Scientist: A tyrosine midway along a helix stands out at this site on inosine-5-monophosphate dehydrogenase from Pseudomonadota. We start with a 63-residue minibinder.

Target sequence: MTPAPSPFIQSLLQRNFVSALPTATIGSIIDLLKEHRIGAVVITDGEGRLAGILSERDIVRALPGRDDLLDDVASSIMTSEVITTGVEATSSELMQAMTENRIRHIPILDGERIIGIVSIGDVVKRLLEKYEIEARHLKEFIYS

Starting binder: SKSEKEEKEKAFAKKQIEKILEEVDYILNNLEDLYESEDEEWKALKKKLEKLKKEFVEKLLAQ

The predicted pose of the binder on its target:
Amino acid sequence: MTPAPSPFIQSLLQRNFVSALPTATIGSIIDLLKEHRIGAVVITDGEGRLAGILSERDIVRALPGRDDLLDDVASSIMTSEVITTGVEATSSELMQAMTENRIRHIPILDGERIIGIVSIGDVVKRLLEKYEIEARHLKEFIYS
Amino acid sequence: SKSEKEEKEKAFAKKQIEKILEEVDYILNNLEDLYESEDEEWKALKKKLEKLKKEFVEKLLAQ
Repeated sequence: MTPAPSPFIQSLLQRNFVSALPTATIGSIIDLLKEHRIGAVVITDGEGRLAGILSERDIVRALPGRDDLLDDVASSIMTSEVITTGVEATSSELMQAMTENRIRHIPILDGERIIGIVSIGDVVKRLLEKYEIEARHLKEFIYS
Repeated sequence: SKSEKEEKEKAFAKKQIEKILEEVDYILNNLEDLYESEDEEWKALKKKLEKLKKEFVEKLLAQ
């Protein structure tokens, strides 16, 4: 019995998310990040279960002192203890989680199945849309 | 007949604008640390947030 997605999560599920295996090279991960214009890739095992997350920040942090980083595998630098969220999360709850944990991306799980990923950009964009709608509605109370 | 209801509705709207401004300020003051200073996505979002804040402040001052 799966709870219904929040309106925020439901809007994110309209898009495909990008994933890679732990054995993918970091060079190939960089290609995925560039191609899809995203800041992180979910790392999944051969059965689609969450193994980790690998971000642009992780790659930049790993660069000093490593001339052949591009040939290393994702699992060598990925974050394996991943903070995740469920289908009911709201944008405000996710903003708080990202701020408290100092993270920019959170995989979305339905049970053990990965169904998406949310970024801090997604959260801020949602809040902006909410505020813009509220601004239009409040105009009627102030100027009428 | 309409004056008291209008005052109550304007007070409600003012409180809602103030609440939104607090949330926008929280984002501007606390989320920048999660972005790199040269992050193009953050630059675009920050600009939109600042524009929205200005619009809400102007609405409060027009009261």

Colleague: That is the target's Tyr131, which meets both binder helices. Every structure and outcome we discuss is computed, and none is measured.

Scientist: Hypothetically, would Lys59Leu make the binder worse at binding or better?

Colleague: Far better, by prediction. In the binder's second helix, Lys59 only grazes target Tyr143, whereas leucine nestles against Lys139, Ile142 and Tyr143. A nonpolar side chain probably suits that greasy patch and avoids a positive charge beside Lys139. This becomes the parent sequence.

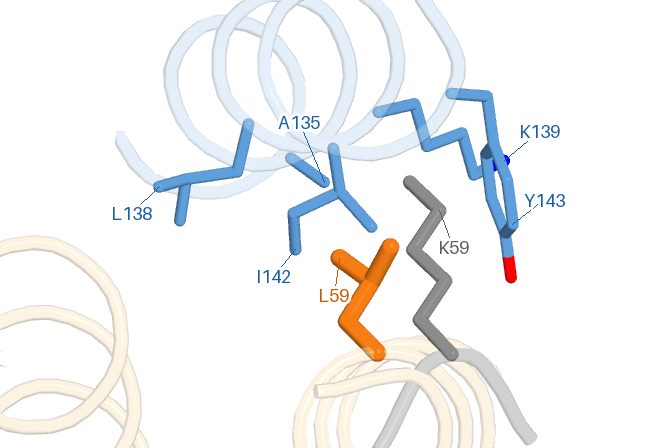
Lys59Leu, with the old side chain gray, the new one orange, and target residues including Lys139, Ile142 and Tyr143 blue. These views use one predicted model apiece and draw its polar contacts as dashes; a bond that most other predictions lack is treated as absent in the text.

Scientist: Would Leu45Phe with Phe56Tyr strengthen the grip?

Colleague: Yes, predicted binding strengthens, and both mutations are kept. Phe45 retains leucine's contacts with target Val124, Lys125 and Leu128 and also reaches Gly121. Tyr56 preserves the ring's packing and adds hydrogen bonds to the target backbone at Tyr131 and Ala135. Either could account for the gain.

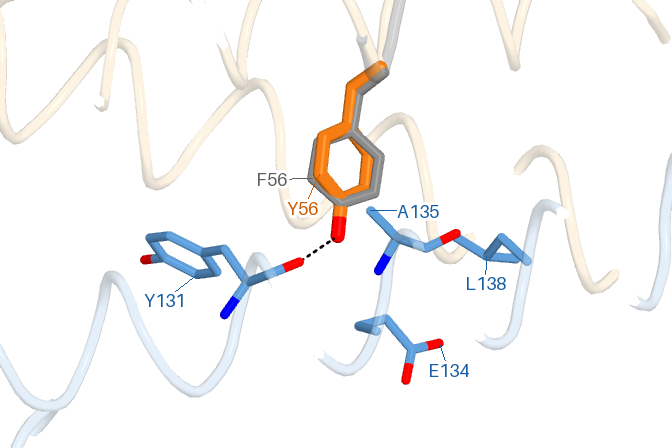
Phe56Tyr beside target Tyr131, Ala135 and Leu138.

Scientist: Could Glu22Ala weaken the interaction?

Colleague: Unlikely; it is predicted to stay similar. Neither side chain at this first-helix position makes lasting contact with the target. The parent sequence keeps Glu22.

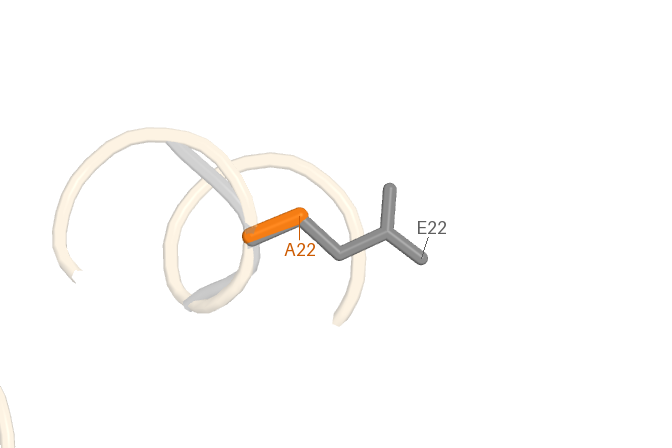
Glu22Ala, with no target residue near enough to draw.

Scientist: True or false: Asn30Ser with Glu38Asp would boost affinity.

Colleague: True, predicted affinity rises, and both carry forward. Asn30 only brushes target Thr99, while the smaller serine sits against it and forms a hydrogen bond. Loop position 38 stays clear of the target either way. Serine is the likelier cause, though it isn't tested alone.

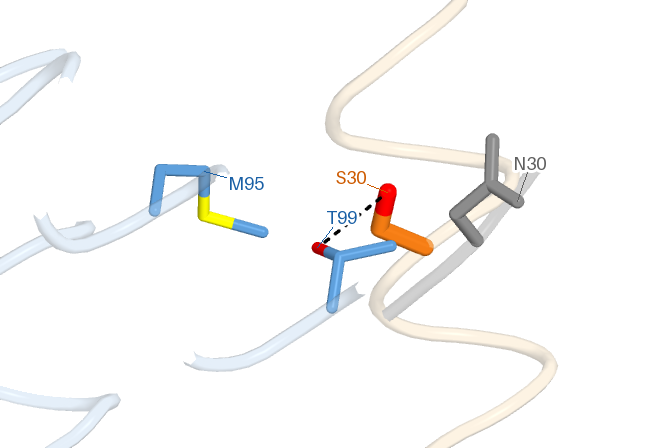
Asn30Ser near target Met95 and Thr99.

Scientist: What do Glu9Leu, Ala13Met, Leu31Met and Lys48Phe do to the strength of the complex?

Colleague: They greatly weaken it in the prediction, so they are dropped. In the parent sequence, Glu9 and Ala13 touch target Phe141, Leu31 meets Met95, Ile120 and Val124, and Lys48 lies along Leu128. The variant has no reliable placement on the target, so contacts can't identify the culprit.

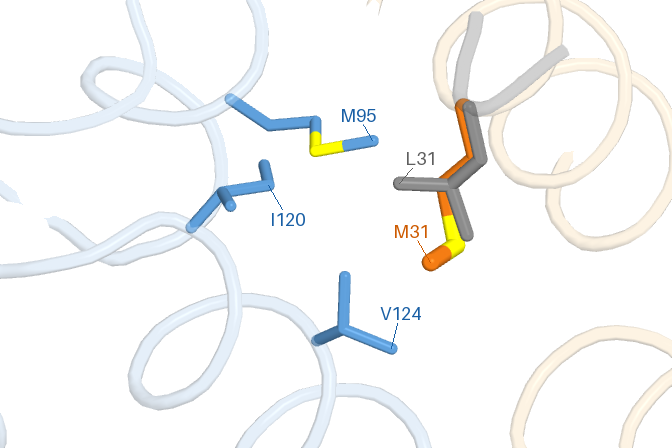
Leu31Met near target Met95, Ile120 and Val124.

Scientist: Would Leu34Asn with Tyr35Phe make binding worse or better?

Colleague: Far worse, the prediction says, and neither is kept. Leu34, ending the first helix, rests against target Arg102 and Ile120, and its backbone hydrogen-bonds to Arg104. Polar asparagine loses that bond and merely skims the surface. Phe35 keeps tyrosine's contacts, so I suspect the loss of leucine.

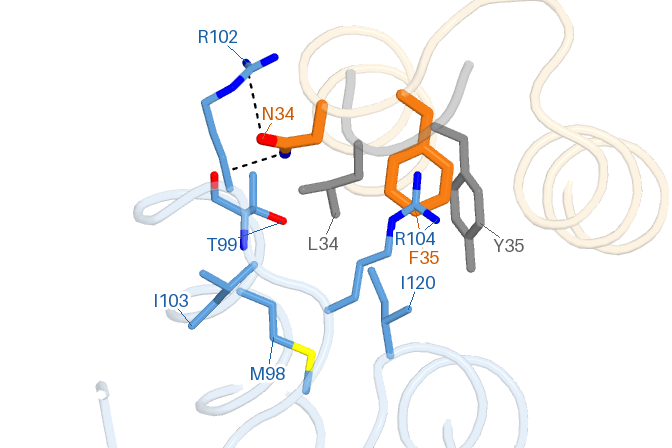
Leu34Asn and Tyr35Phe near target Arg102, Arg104 and Ile120.

Scientist: Would Glu23Arg with Phe45Tyr tighten the hold?

Colleague: No, the modelled grip weakens, and the parent sequence stands. Arginine gives up glutamate's hydrogen bond to target Tyr131 and brings a positive charge near Lys130. Tyr45 still covers target Gly121 and Val124 but loses Lys125. Charge repulsion or poorer packing could be responsible.

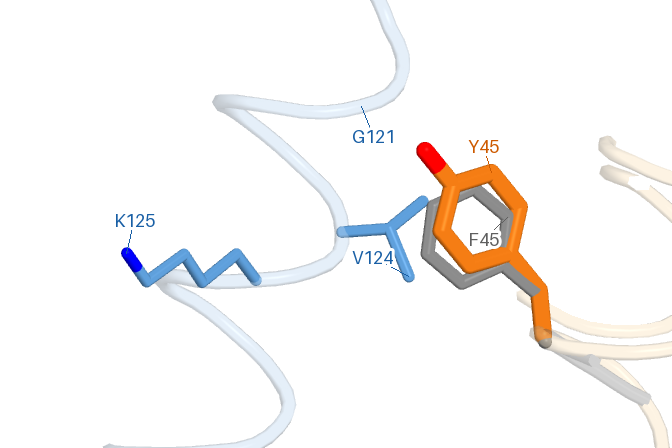
Phe45Tyr beside target Gly121, Val124 and Lys125.

Scientist: Could Asp33Met, Glu36Leu, Leu49Ile and Glu55Thr weaken the interaction?

Colleague: Unlikely; predicted binding is about the same, and they aren't adopted. Met33 loses a backbone hydrogen bond to target Arg102, Leu36 loses a faint touch on Arg104, and Thr55 gives up the salt bridge to Lys139. Ile49 meets target Leu128 as leucine does. Those polar contacts seem dispensable, unless the changes offset one another.

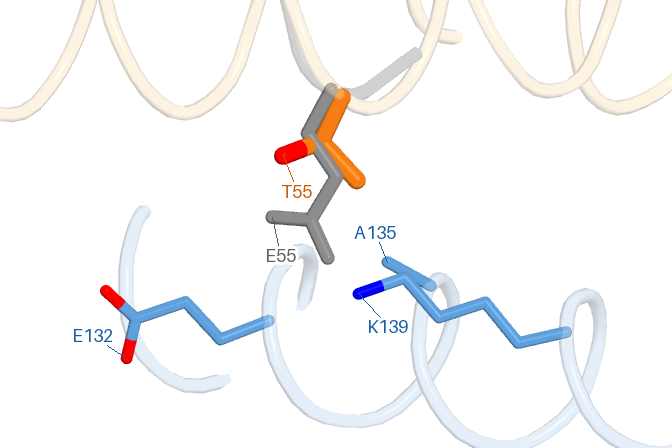
Glu55Thr near target Ala135 and Lys139.

Scientist: True or false: Glu9Met with Glu23Gln would raise affinity.

Colleague: False; predicted affinity stays about level, and both glutamates remain. Met9 takes over the contact with target Phe141. Gln23 still leans on target Tyr131 but loses the hydrogen bond, which suggests that bond isn't essential.

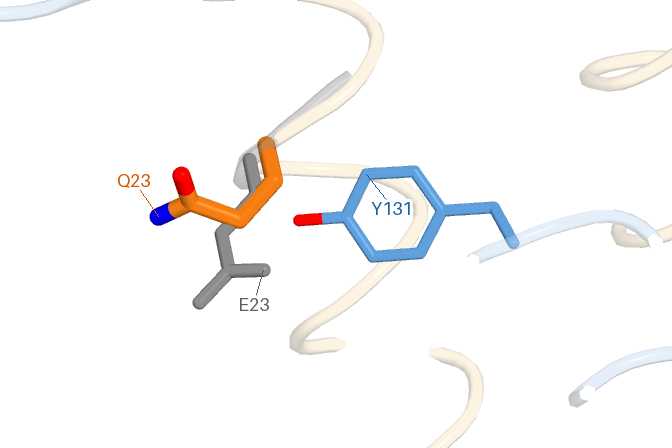
Glu23Gln beside target Tyr131.

Scientist: What do Ile27Phe, Asp38Pro, Tyr56Phe and Leu59Lys do to the complex?

Colleague: They are predicted to weaken it sharply and are discarded. No dependable binding arrangement emerges. The variant removes Tyr56's hydroxyl, undoes the helpful Leu59, puts a ring where Ile27 meets target Met95 and Leu127, and constrains the binder's loop with proline. Several of these could contribute.

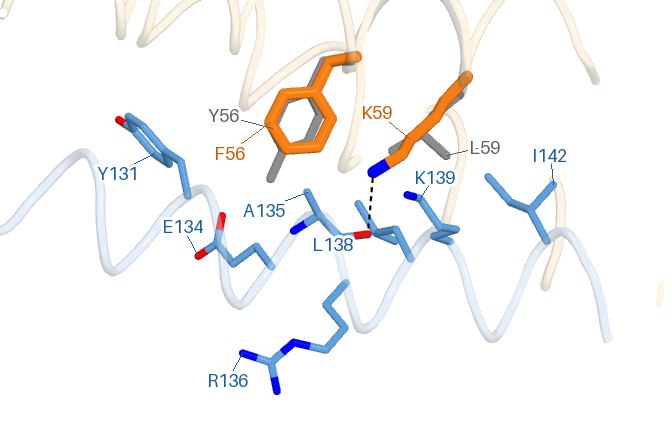
Tyr56Phe and Leu59Lys near target Tyr131, Ala135, Lys139 and Ile142.

Scientist: Hypothetically, would Ile17Lys, Ile27Phe, Leu31Lys and Tyr56Phe hurt binding or help it?

Colleague: They are expected to hurt it badly, so the parent sequence holds. Lysines replace residues touching nonpolar target side chains: Leu138 for Ile17, and Met95, Ile120 and Val124 for Leu31. Burying charges there is probably costly, but the modelled complex is too uncertain to separate that from the two phenylalanines' effects.

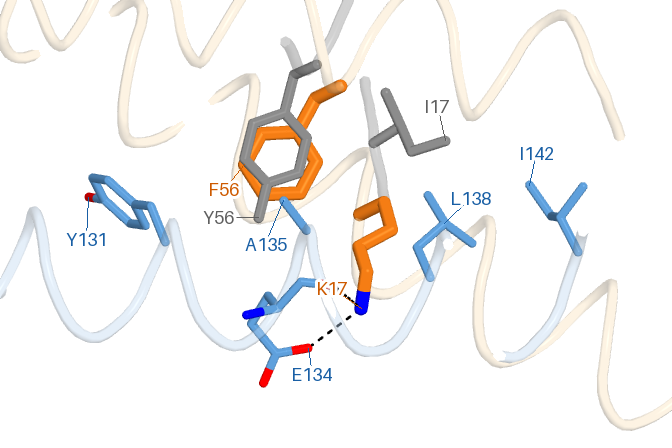
Tyr56Phe and Ile17Lys near target Tyr131, Ala135 and Leu138.

Scientist: Would Gln16Leu with Leu34Tyr strengthen the grip?

Colleague: No, the predicted grip weakens, and both are left behind. Leu16 settles against target Glu134 and Leu138, where glutamine only grazes Glu134. Tyr34 adds hydrogen bonds around target Arg102, Ile103 and Arg104. Yet binder Ser30 loses its bond to Thr99, and binder Tyr35 leaves Ile120. The larger ring may displace its neighbors.

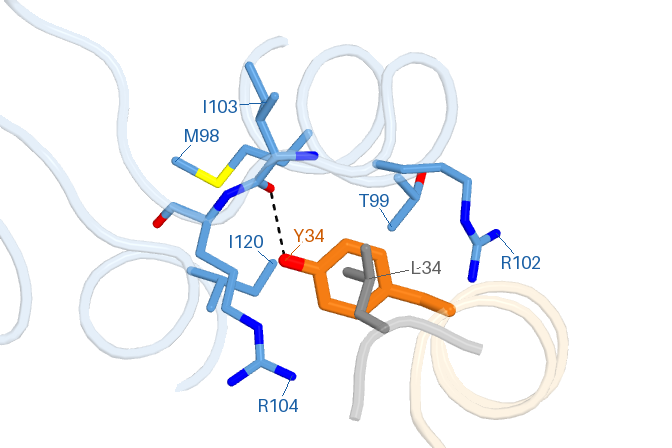
Leu34Tyr among target Thr99, Arg102, Ile103, Arg104 and Ile120.

Scientist: Could Asn29Asp, Ser30Asn, Leu52Phe and Tyr56Phe weaken the interaction?

Colleague: Yes, the predicted loss is large, and none is retained. Asn30 loses the hydrogen bond to target Thr99, and Phe56 loses those to the target backbone. Phe52 adds target Leu128 to its contacts with Tyr131 and Glu132, while position 29 stays off the interface. Lost bonds or crowding at 52 might explain it.

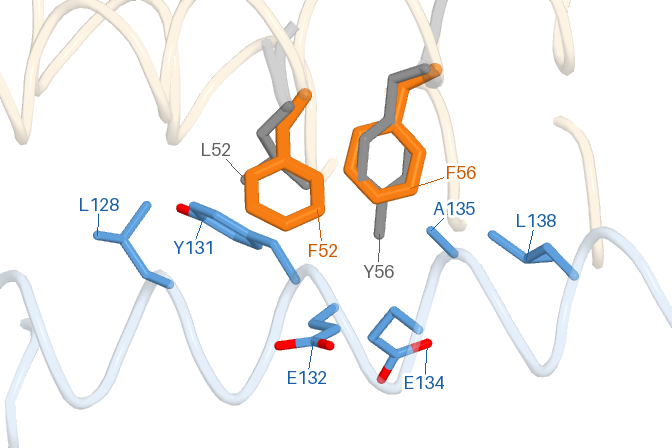
Tyr56Phe and Leu52Phe near target Leu128, Tyr131, Glu132 and Ala135.

Scientist: True or false: Ile17Val with Ser30Thr would improve affinity.

Colleague: False; computed affinity falls, so the parent sequence is unchanged. The shorter Val17 scarcely reaches target Leu138. Thr30 keeps the bond to target Thr99 and adds Met95, but binder Leu31 loses Met95 and Leu34 loses Ile120. Threonine's extra methyl may nudge the helix, though valine could equally be at fault.

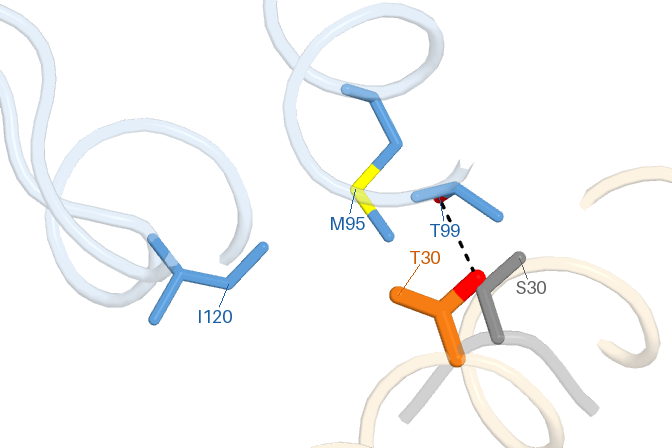
Ser30Thr near target Met95, Thr99 and Ile120.

Scientist: What do Gln16Phe, Val24Ile, Ile27Val and Trp42Lys do to the strength of the complex?

Colleague: They strengthen it in the prediction, and all four join the parent sequence. Phe16 covers target Glu134 and Leu138, Ile24 stays against Tyr131, and Val27 keeps Met95 while releasing Leu127. Position 42 remains off the interface. Binder Glu23 gains a salt bridge to Lys130, although Leu31 loses contacts. The helix may seat better, but no single mutation can take the credit.

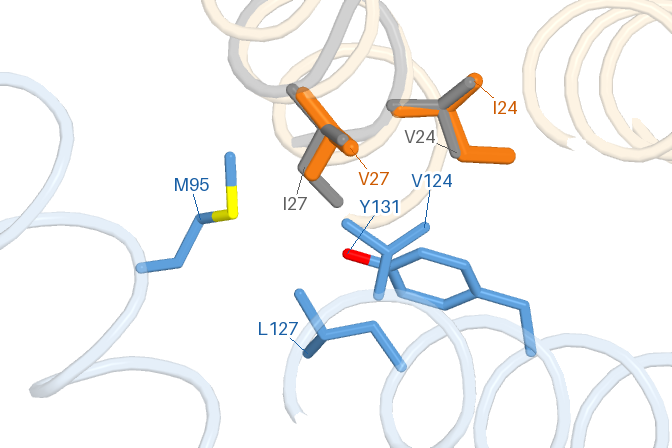
Ile27Val and Val24Ile near target Met95, Leu127 and Tyr131.

Scientist: Would Tyr56Asp make binding worse or better?

Colleague: Worse, by prediction, so tyrosine stays. It lies against target Tyr131, Ala135 and Leu138 and hydrogen-bonds to the backbone, whereas aspartate hardly reaches Ala135. A short, charged side chain apparently can't replace that ring and hydroxyl.

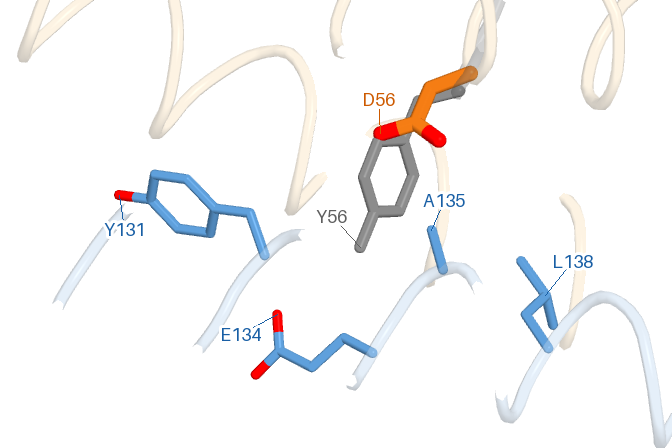
Tyr56Asp near target Tyr131, Ala135 and Leu138.

Scientist: Would Tyr26Arg, Glu41Tyr, Tyr56Phe and Leu59Lys give a firmer grip?

Colleague: No, the expected grip is far weaker, and they are set aside. In the parent sequence, Tyr26 touches target Thr99 and Glu41 skims Gly121. The variant can't be placed with any certainty. Losing Leu59's packing and Tyr56's hydroxyl plausibly contributes, but the other mutations may too.

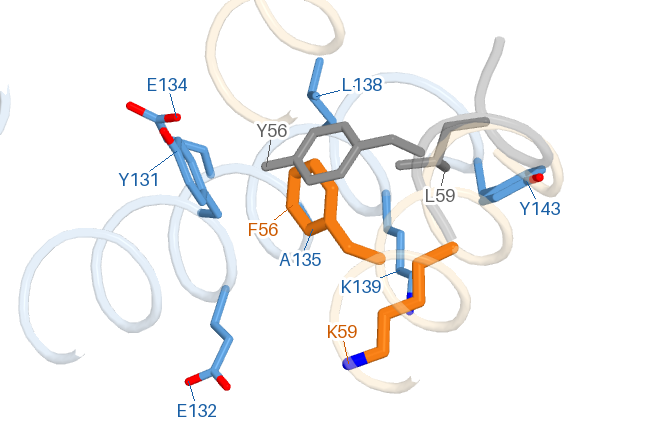
Tyr56Phe and Leu59Lys, overlaid on the parent sequence's pose, near target Tyr131, Ala135, Lys139 and Tyr143.

Scientist: Could Val27Ile, Asp33Glu, Leu52Phe and Glu55Asp weaken the interaction?

Colleague: Yes, predicted binding drops steeply, and they aren't kept. Ile27 gains target Leu127 and Tyr131, Phe52 gains Leu128, Glu33 remains marginal, and Asp55 loses the salt bridge to Lys139. Meanwhile, binder Glu23 and Tyr56 lose their packing against Tyr131. Crowding there is plausible, since both variants containing Phe52 fare badly, but neither isolates it.

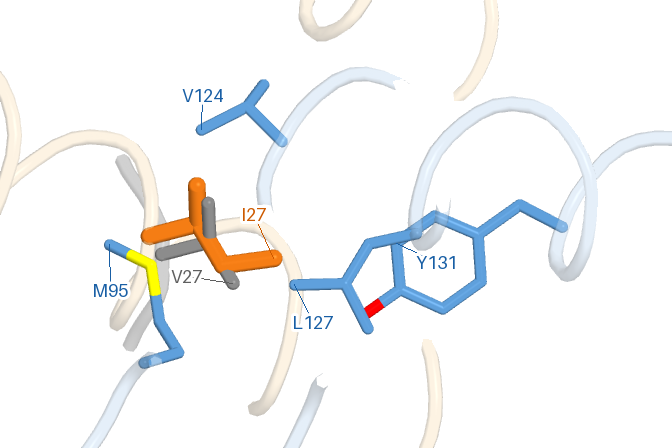
Val27Ile near target Met95, Leu127 and Tyr131.

Scientist: Which design comes out best overall?

Colleague: The one combining Gln16Phe, Val24Ile, Ile27Val, Asn30Ser, Glu38Asp, Trp42Lys, Leu45Phe, Phe56Tyr and Lys59Leu. It is predicted to bind far better than the start, with a confidently modelled interface.

Final binder: SKSEKEEKEKAFAKKFIEKILEEIDYVLNSLEDLYESDDEEKKAFKKKLEKLKKEYVELLLAQ

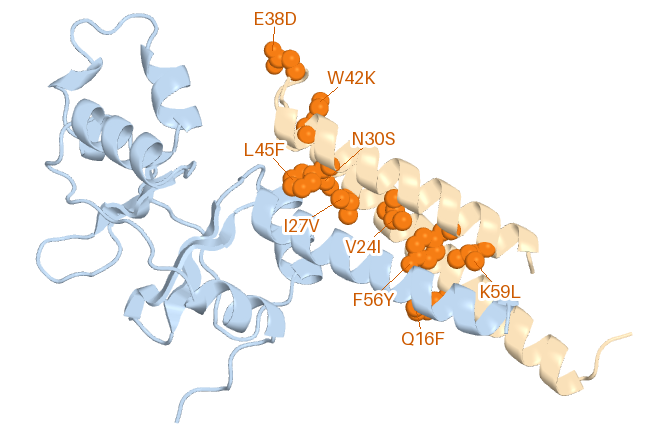
The final complex, with the target pale blue, the binder pale orange, and side chains that differ from the start as orange spheres.

Scientist: So what does this target want from a binder?

Colleague: The predictions favor nonpolar packing along the target helix from Gly121 to Tyr143. The clearest evidence is for leucine at binder position 59, against target Ile142 and Tyr143, and tyrosine at 56, reaching the backbone beside Tyr131. Medium aliphatic side chains at 20, 24, 49 and 52 surround that target tyrosine.

With less certainty, since they come from combined mutations, the predictions favor phenylalanine at 45 over target Val124, Phe16 and Ile17 against Leu138, a small serine at 30 bonding to Thr99, and leucine at 34 beside Ile120.

They argue against lysine at 59 and aspartate at 56, and tentatively against positive charges at 17, 23 and 31 or rings at 27, 34 and 52. Extra contacts at one position can coincide with losses nearby, so the predictions favor side chains that fill their space while leaving their neighbors in place.